# Fitting a minibinder to a bacterial nuclease

A surface that mixes charged and nonpolar groups poses a chemical problem: a binder must cover the nonpolar parts without stripping water from charges it cannot pair. The putative pre-16S rRNA nuclease of Xanthomonas campestris pv. campestris presented such a site, with arginines, acidic residues and hydrophobic side chains close together.

Target sequence: MPEAGAIRPDATVLGFDVGSRRIGVAVGTALGAGARAVAVINVHANGPDWVALDRVHKEWRPAGLVVGDPLTLDDKDQPARKRAHAFARELRERYALPVVLIDERSSSVEAAQRFARERADGRKRRRDADTLDAMAAAVIVERWLSAPEQATLLP

Starting minibinder: MSEFTEFLEVVLEFDYSDKLPHFVEPAIEEAKEELRRTRSRRLRRQLRELIRDMREWLDRNRDIDDDNPEAVREFQALMRRFQRIDEEAAQ

Backbone model:
């Protein structure tokens, strides 16, 4: 039965922004200060750097995993959606944790806007742009924290 | 410094990504808003041309998946055109 309670709202979760070359990673829990960018994982020709991701998983010990779903306005399959769904299936198999998909439309735009605000305030520098993928993952986690019922449990 | 100006700078520092189309849509909306408030005939023409060219870029590249240097260069040129219009409008 798919339900908003597949991952408890008070659980620690890892969130993921899946890209072709990099995967942004963030952590979040309702009990903490929201979502926080924690890592960027490289994607090689043979797949994601699972060794690096295992370290993040061991460090944070999440009870659930949230993957951004790059939905579009049209119905056509897109490489980005296929990539995100394949990664979500790999996560479920590797960590044996519930995985949910959540709408990530405009998450990269929101991350860039947030980064720009922080840089205008002096909290980020120009060369910190490498963290944008992890900030997009933090946006994804924040969306799940705000509206977990909008997530779809990966069977 | 305005949030949109800093947004353009952040976007121009982004080396490559399958996410470029997501940045063009808000740029189009901001350019349309700027067009509504701009009185200069010259700047209004430049904004209309920029909006058209951004839409054409988006139509060609909406489903970009792999690294595409030409699309990236075209994107960067569009954003730099926007920056120049913003700078001129601020005079």
């Amino acid at each position: 039965m798919p339900e908003a309670g597949a991952i408890r709202p008070d659980a620690t979760v890892l969130g993921f922004d899946v890209g072709s070359r990099r995967i942004g990673v963030a952590v979040g829990t309702a009990l903490g200060a929201g979502a926080r960018a924690v890592a960027v994982i490289n994607v090689h020709a043979n797949g994601p750097d699972w060794v690096a991701l295992d370290r993040v998983h061991k460090e944070w010990r999440p009870a659930g995993l949230v993957v951004g779903d790059p939905l579009t306005l049209d119905d056509k399959d897109q490489p980005a959606r296929k990539r995100a769904h394949a990664f979500a299936r790999e996560l479920r198999e590797r960590y044996a944790l519930p995985v949910v998909l959540i709408d990530e439309r405009s998450s990269s735009v929101e991350a860039a806007q947030r980064f720009a605000r922080e840089r205008a305030d002096g909290r980020k520098r120009r060369r910190d742009a490498d963290t944008l993928d992890a900030m997009a993952a933090a946006v994804i986690v924040e969306r799940w924290l705000s509206a977990p019922e909008q997530a779809t449990l990966l069977p | 410094m305005s949030e949109f100006t800093e947004f353009l700078e952040v976007v121009l520092e982004f080396d490559y990504s399958d996410k470029l189309p997501h940045f063009v849509e808000p740029a189009i909306e901001e350019a349309k808003e700027e067009l509504r408030r701009t009185r200069s005939r010259r700047l209004r023409r430049q904004l209309r041309e920029l909006i058209r060219d951004m839409r054409e870029w988006l139509d060609r590249n909406r489903d970009i998946d792999d690294d595409n240097p030409e699309a990236v260069r075209e994107f960067q040129a569009l954003m730099r055109r926007f920056q120049r219009i913003d700078e001129e409008a601020a005079q």

All structures and outcomes here were computed rather than measured, so they remain plausible but untested predictions. Each candidate was compared with the baseline, the best design up to that point.

## 1. Positions 18 and 65

The first candidate swapped D to S at position 18, in the binder's second helix, and D to V at position 65, in a loop. Computed binding went down. Two negative charges were removed, but neither design had a reliable placement on the target, so contacts could not explain the result.

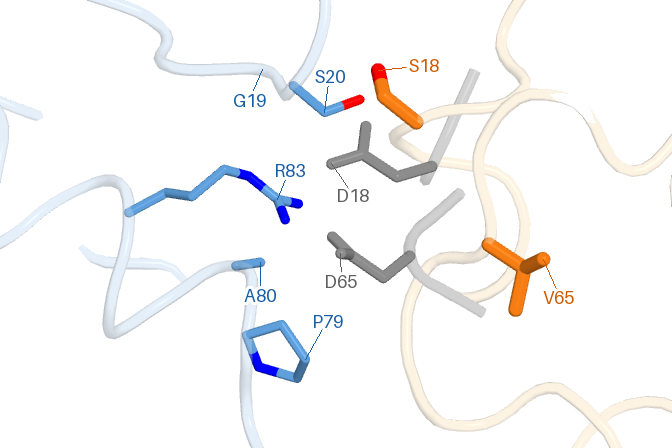
D to S at position 18 and D to V at position 65 near target S20, P79 and R83, with old side chains gray, new ones orange and target residues blue. Only one of the repeated predictions is pictured each time, with dashes for its possible hydrogen bonds; some don't hold up in repeat predictions, and the text doesn't count them.

## 2. Positions 13 and 18

Swapping E to R at loop position 13 and D to R at position 18 was computed to be unfavorable. Added positive charge might suit an arginine-rich site poorly, though without a dependable pose this was conjecture.

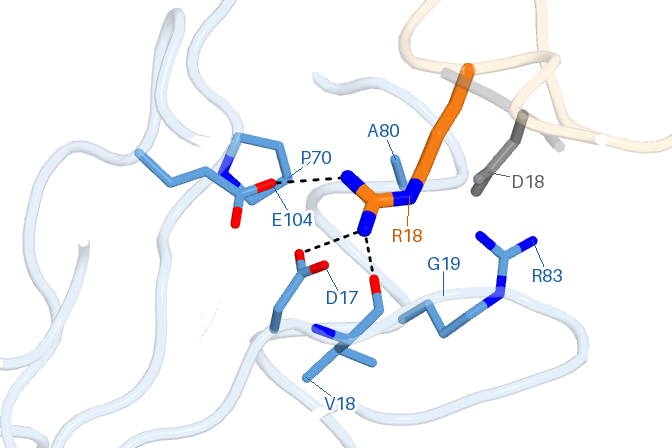
D to R at position 18, with target D17, R83 and E104.

## 3. Positions 10 and 16

With V to A at position 10, in the first helix, and Y to L at loop position 16, computed binding went down. Both side chains shrank, but the binder's location remained too uncertain to identify any lost contact.

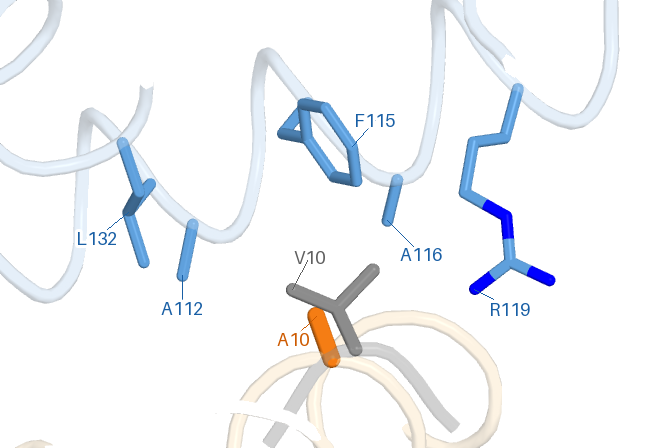
V to A at position 10, with target A112, F115 and L132.

## 4. Positions 10 and 26

This candidate combined V to L at position 10 with P to R at position 26, in the second helix. The pair was computed to be unfavorable, again with no trustworthy pose to interpret.

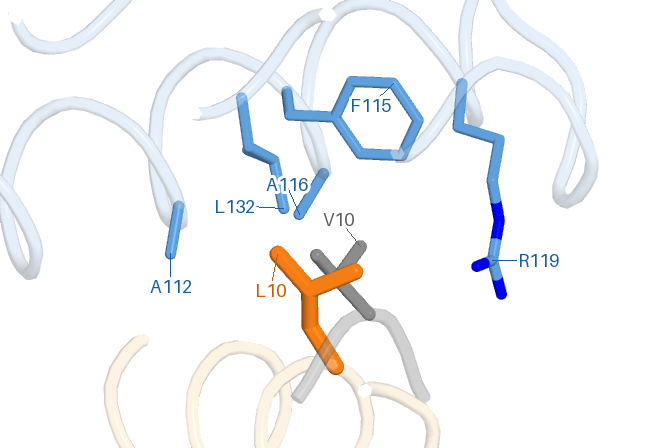
V to L at position 10, with target F115, A116 and R119.

## 5. Positions 9 and 90

Swapping E to D at position 9, in the first helix, and A to E at position 90, in the fourth, left computed binding about level. Placement was still unresolved, and the starting design remained the baseline.

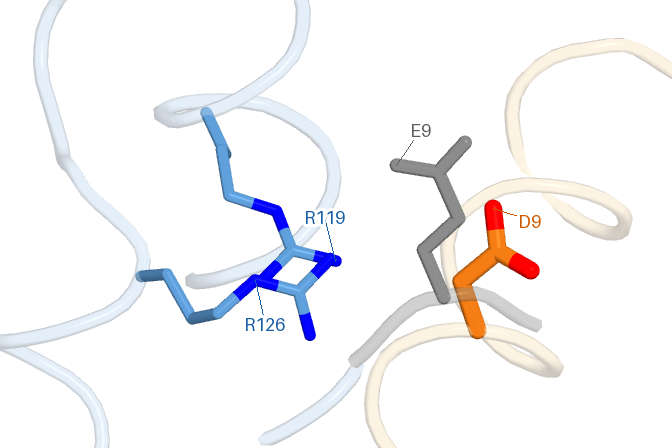
E to D at position 9, with target R119 and R126.

## 6. Positions 16 and 22

Next came Y to Q at position 16 and H to S at position 22, in the second helix. Computed binding went up sharply, and this candidate became the baseline.

The binder now had a defined pose. Its Q16 lay against target G19 and R21, hydrogen bonding to D133 and to the backbone of S20, R21 and R22. A neutral amide both donates and accepts hydrogen bonds, which plausibly suited this loop better than a bulky ring. Binder S22 only grazed target S108 and V109, but losing histidine could also have mattered, so neither swap earned sole credit.

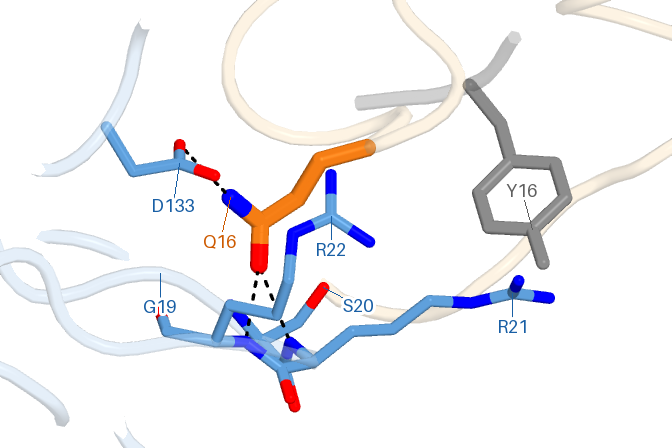
Y to Q at position 16, with target G19, S20, R21, R22 and D133.

## 7. Positions 16 and 68

After Q to S at position 16 and N to D at loop position 68, computed binding hardly moved, and the baseline stood. The shorter S16 merely brushed the target loop, while position 68 made no lasting contact in either form. Binder K19 lost its bonds to target V18 and E104, but the backbone of binder D65 gained a hydrogen bond to target S20, perhaps compensating. Glutamine's network was apparently not indispensable.

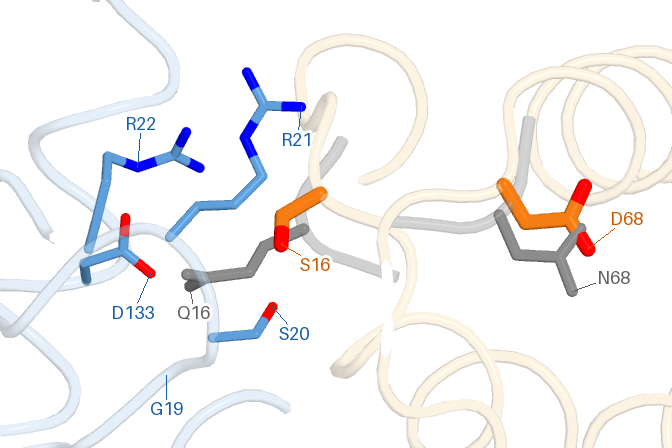
Q to S at position 16 and N to D at position 68, with target S20, R21 and R22.

## 8. Positions 16 and 19

Swapping Q to E at position 16 and K to R at position 19, in the second helix, was computed to be strongly unfavorable. Binder E16 formed a salt bridge with target R22 but put negative charge beside D133, formerly a hydrogen-bond partner. Binder K19 had bridged target D17 and E104 and bonded to the V18 backbone; arginine kept D17 but otherwise turned to D133 and S108. Repulsion, the changed partners or both may have been responsible.

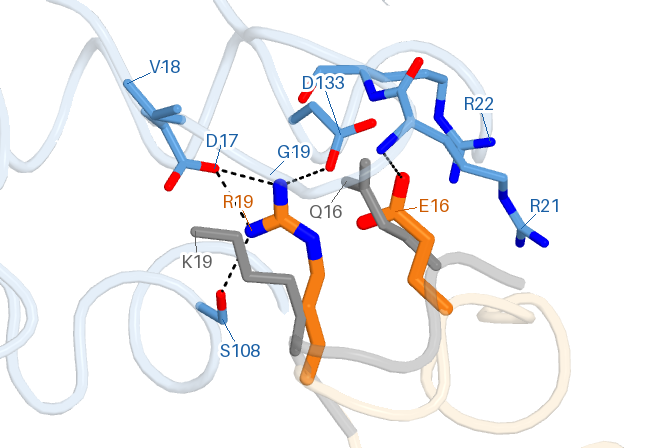
Q to E at position 16 and K to R at position 19, with target D17, R22, S108 and D133.

## 9. Positions 3 and 10

Two first-helix swaps, E to Y at position 3 and V to D at position 10, sent computed binding down. Binder Y3 touched target A116, R117 and A120 but gave up glutamate's salt bridge to R117. Binder D10 gained a salt bridge to target R119, yet lost valine's contact with A112 and set a charge against F115. Removing water from that carboxylate may have cost more than the pairing returned.

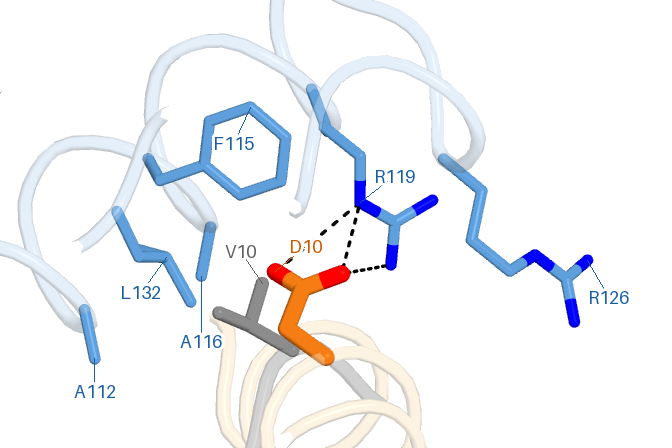
V to D at position 10, with target A112, F115 and R119.

## 10. Positions 26 and 63

The combination of P to F at position 26 and D to Y at loop position 63 was computed to be slightly favorable, and both swaps were kept. Binder F26 retained proline's contact with target V109 and also reached Q113; replacing proline may have steadied the helix too. Position 63 rested on target Q78 before and after, while binder D65 lost its salt bridge to target R83, possibly limiting the gain.

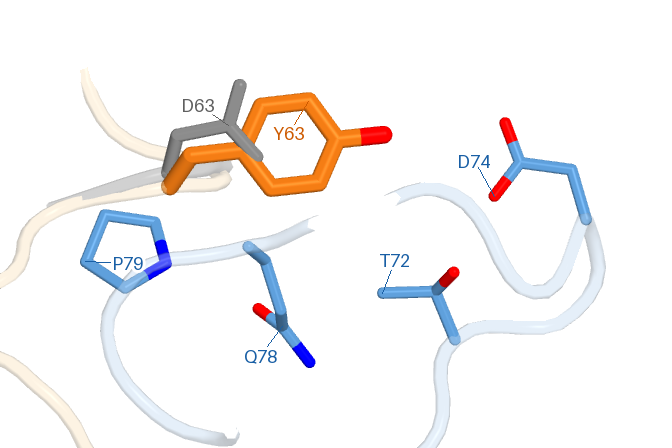
D to Y at position 63, with target Q78 and P79.

## 11. Positions 10 and 14

Pairing V to L at position 10 with F to Y at loop position 14 left computed binding essentially unchanged, so neither was adopted. Binder Y14 kept phenylalanine's contacts with target L132 and D133, adding contact with A129 and a hydrogen bond to D133. Losses may have offset this: binder position 10 no longer touched target A112, and binder F7 left target Q113.

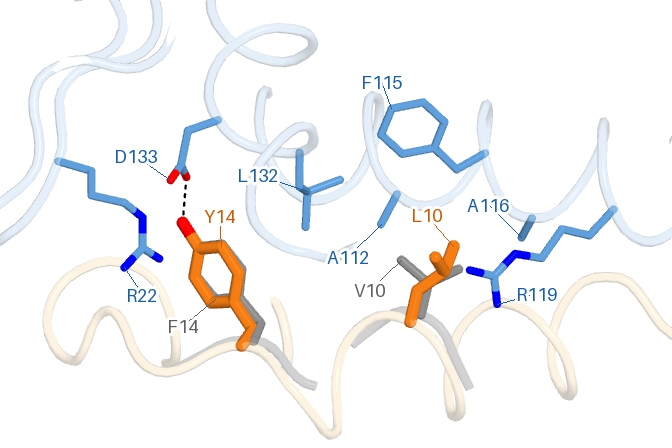
V to L at position 10 and F to Y at position 14, with target A112, F115, L132 and D133.

## 12. Positions 6 and 10

When E to Y at position 6, in the first helix, accompanied V to L at position 10, computed binding went up, giving a new baseline. Binder Y6 stayed against target A116 and A120 and exchanged a salt bridge with R119 for packing against it. Binder L10 kept target A112 and F115, left A116 and R119, and reached M135.

The larger side chains probably covered this helical face more fully. Leucine had brought no gain with other partners, which pointed toward tyrosine or the combination, although neither was tested alone.

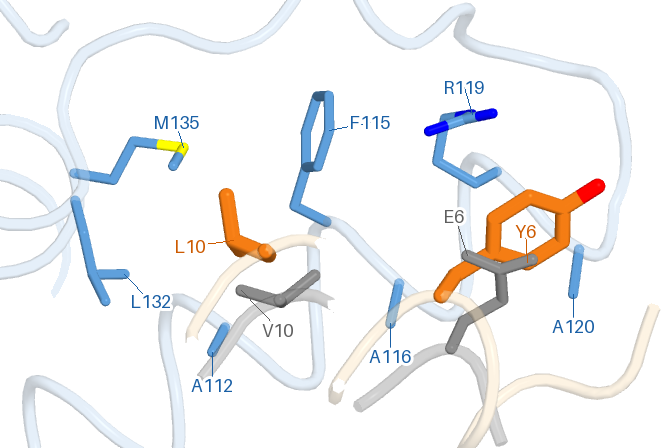
E to Y at position 6 and V to L at position 10, with target F115, R119, A120 and M135.

## 13. Positions 14 and 16

With F to R at position 14 and Q to R at position 16, computed binding went down steeply. Both arginines formed salt bridges with target D133, but both also sat near the positive target R22. Position 16 lost its hydrogen bonds to the target backbone, and binder E3 lost its bridge to target R117. Pairing one charge while crowding another appeared to be a poor trade.

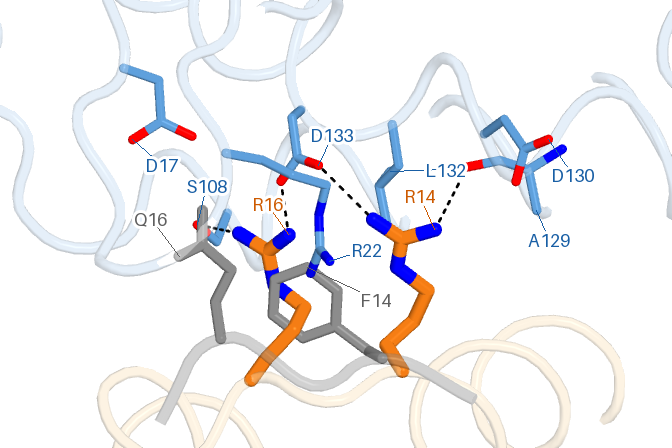
F to R at position 14 and Q to R at position 16, with target D17, R22 and D133.

## 14. Positions 9 and 19

Swapping E to W at position 9 and K to M at position 19 was computed to be highly unfavorable. Binder W9 lay against target R119 and R126 without glutamate's salt bridges. Binder M19 settled on target S108 and D133, abandoning lysine's bonds to D17, E104 and V18. New packing seemingly failed to replace the charge pairs, though the swaps' separate costs were unknown.

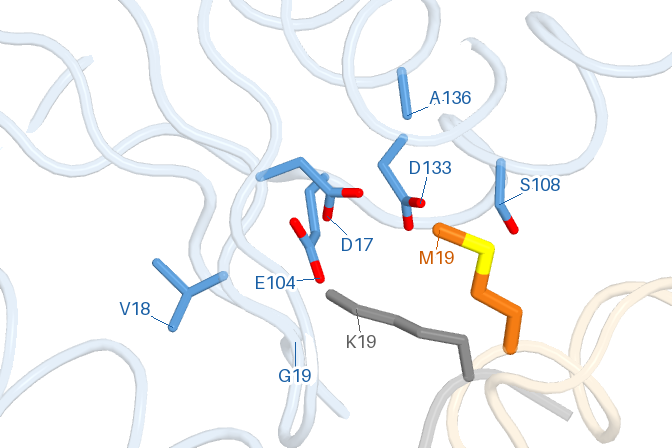
K to M at position 19, with target D17, E104, S108 and D133.

## What the predictions favored

Candidate 12 was the overall best, with computed binding far above the start and a confidently predicted interface. It carried Y6, L10, Q16, S22, F26 and Y63.

Final sequence: MSEFTYFLELVLEFDQSDKLPSFVEFAIEEAKEELRRTRSRRLRRQLRELIRDMREWLDRNRYIDDDNPEAVREFQALMRRFQRIDEEAAQ

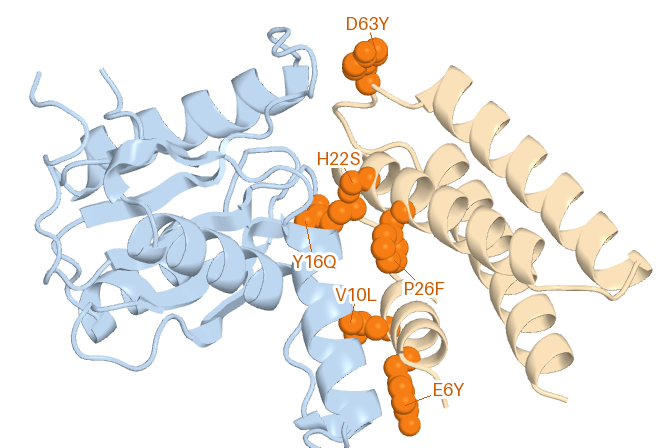
The final complex, with the target pale blue, the binder pale orange and side chains that differ from the start as orange spheres.

Against the target's helical surface, from V109 to A120 and at L132 and M135, the predictions favored aromatic or aliphatic side chains, supplied by binder Y6, F7, L10, F14, F23 and F26. Acidic binder residues met the surrounding target arginines: E3 with R117, E9 with R119 and R126, D15 with R21 and R22, D67 with R21, and D18 and D66 with R83.

In the polar region, the predictions favored a neutral polar residue at binder position 16, glutamine or serine, and lysine at position 19, facing target D17 and E104. Although the swaps always came in pairs, the computed results argued against either charge at binder position 16, arginine at 14, an acid at 10, and replacing D18 or K19.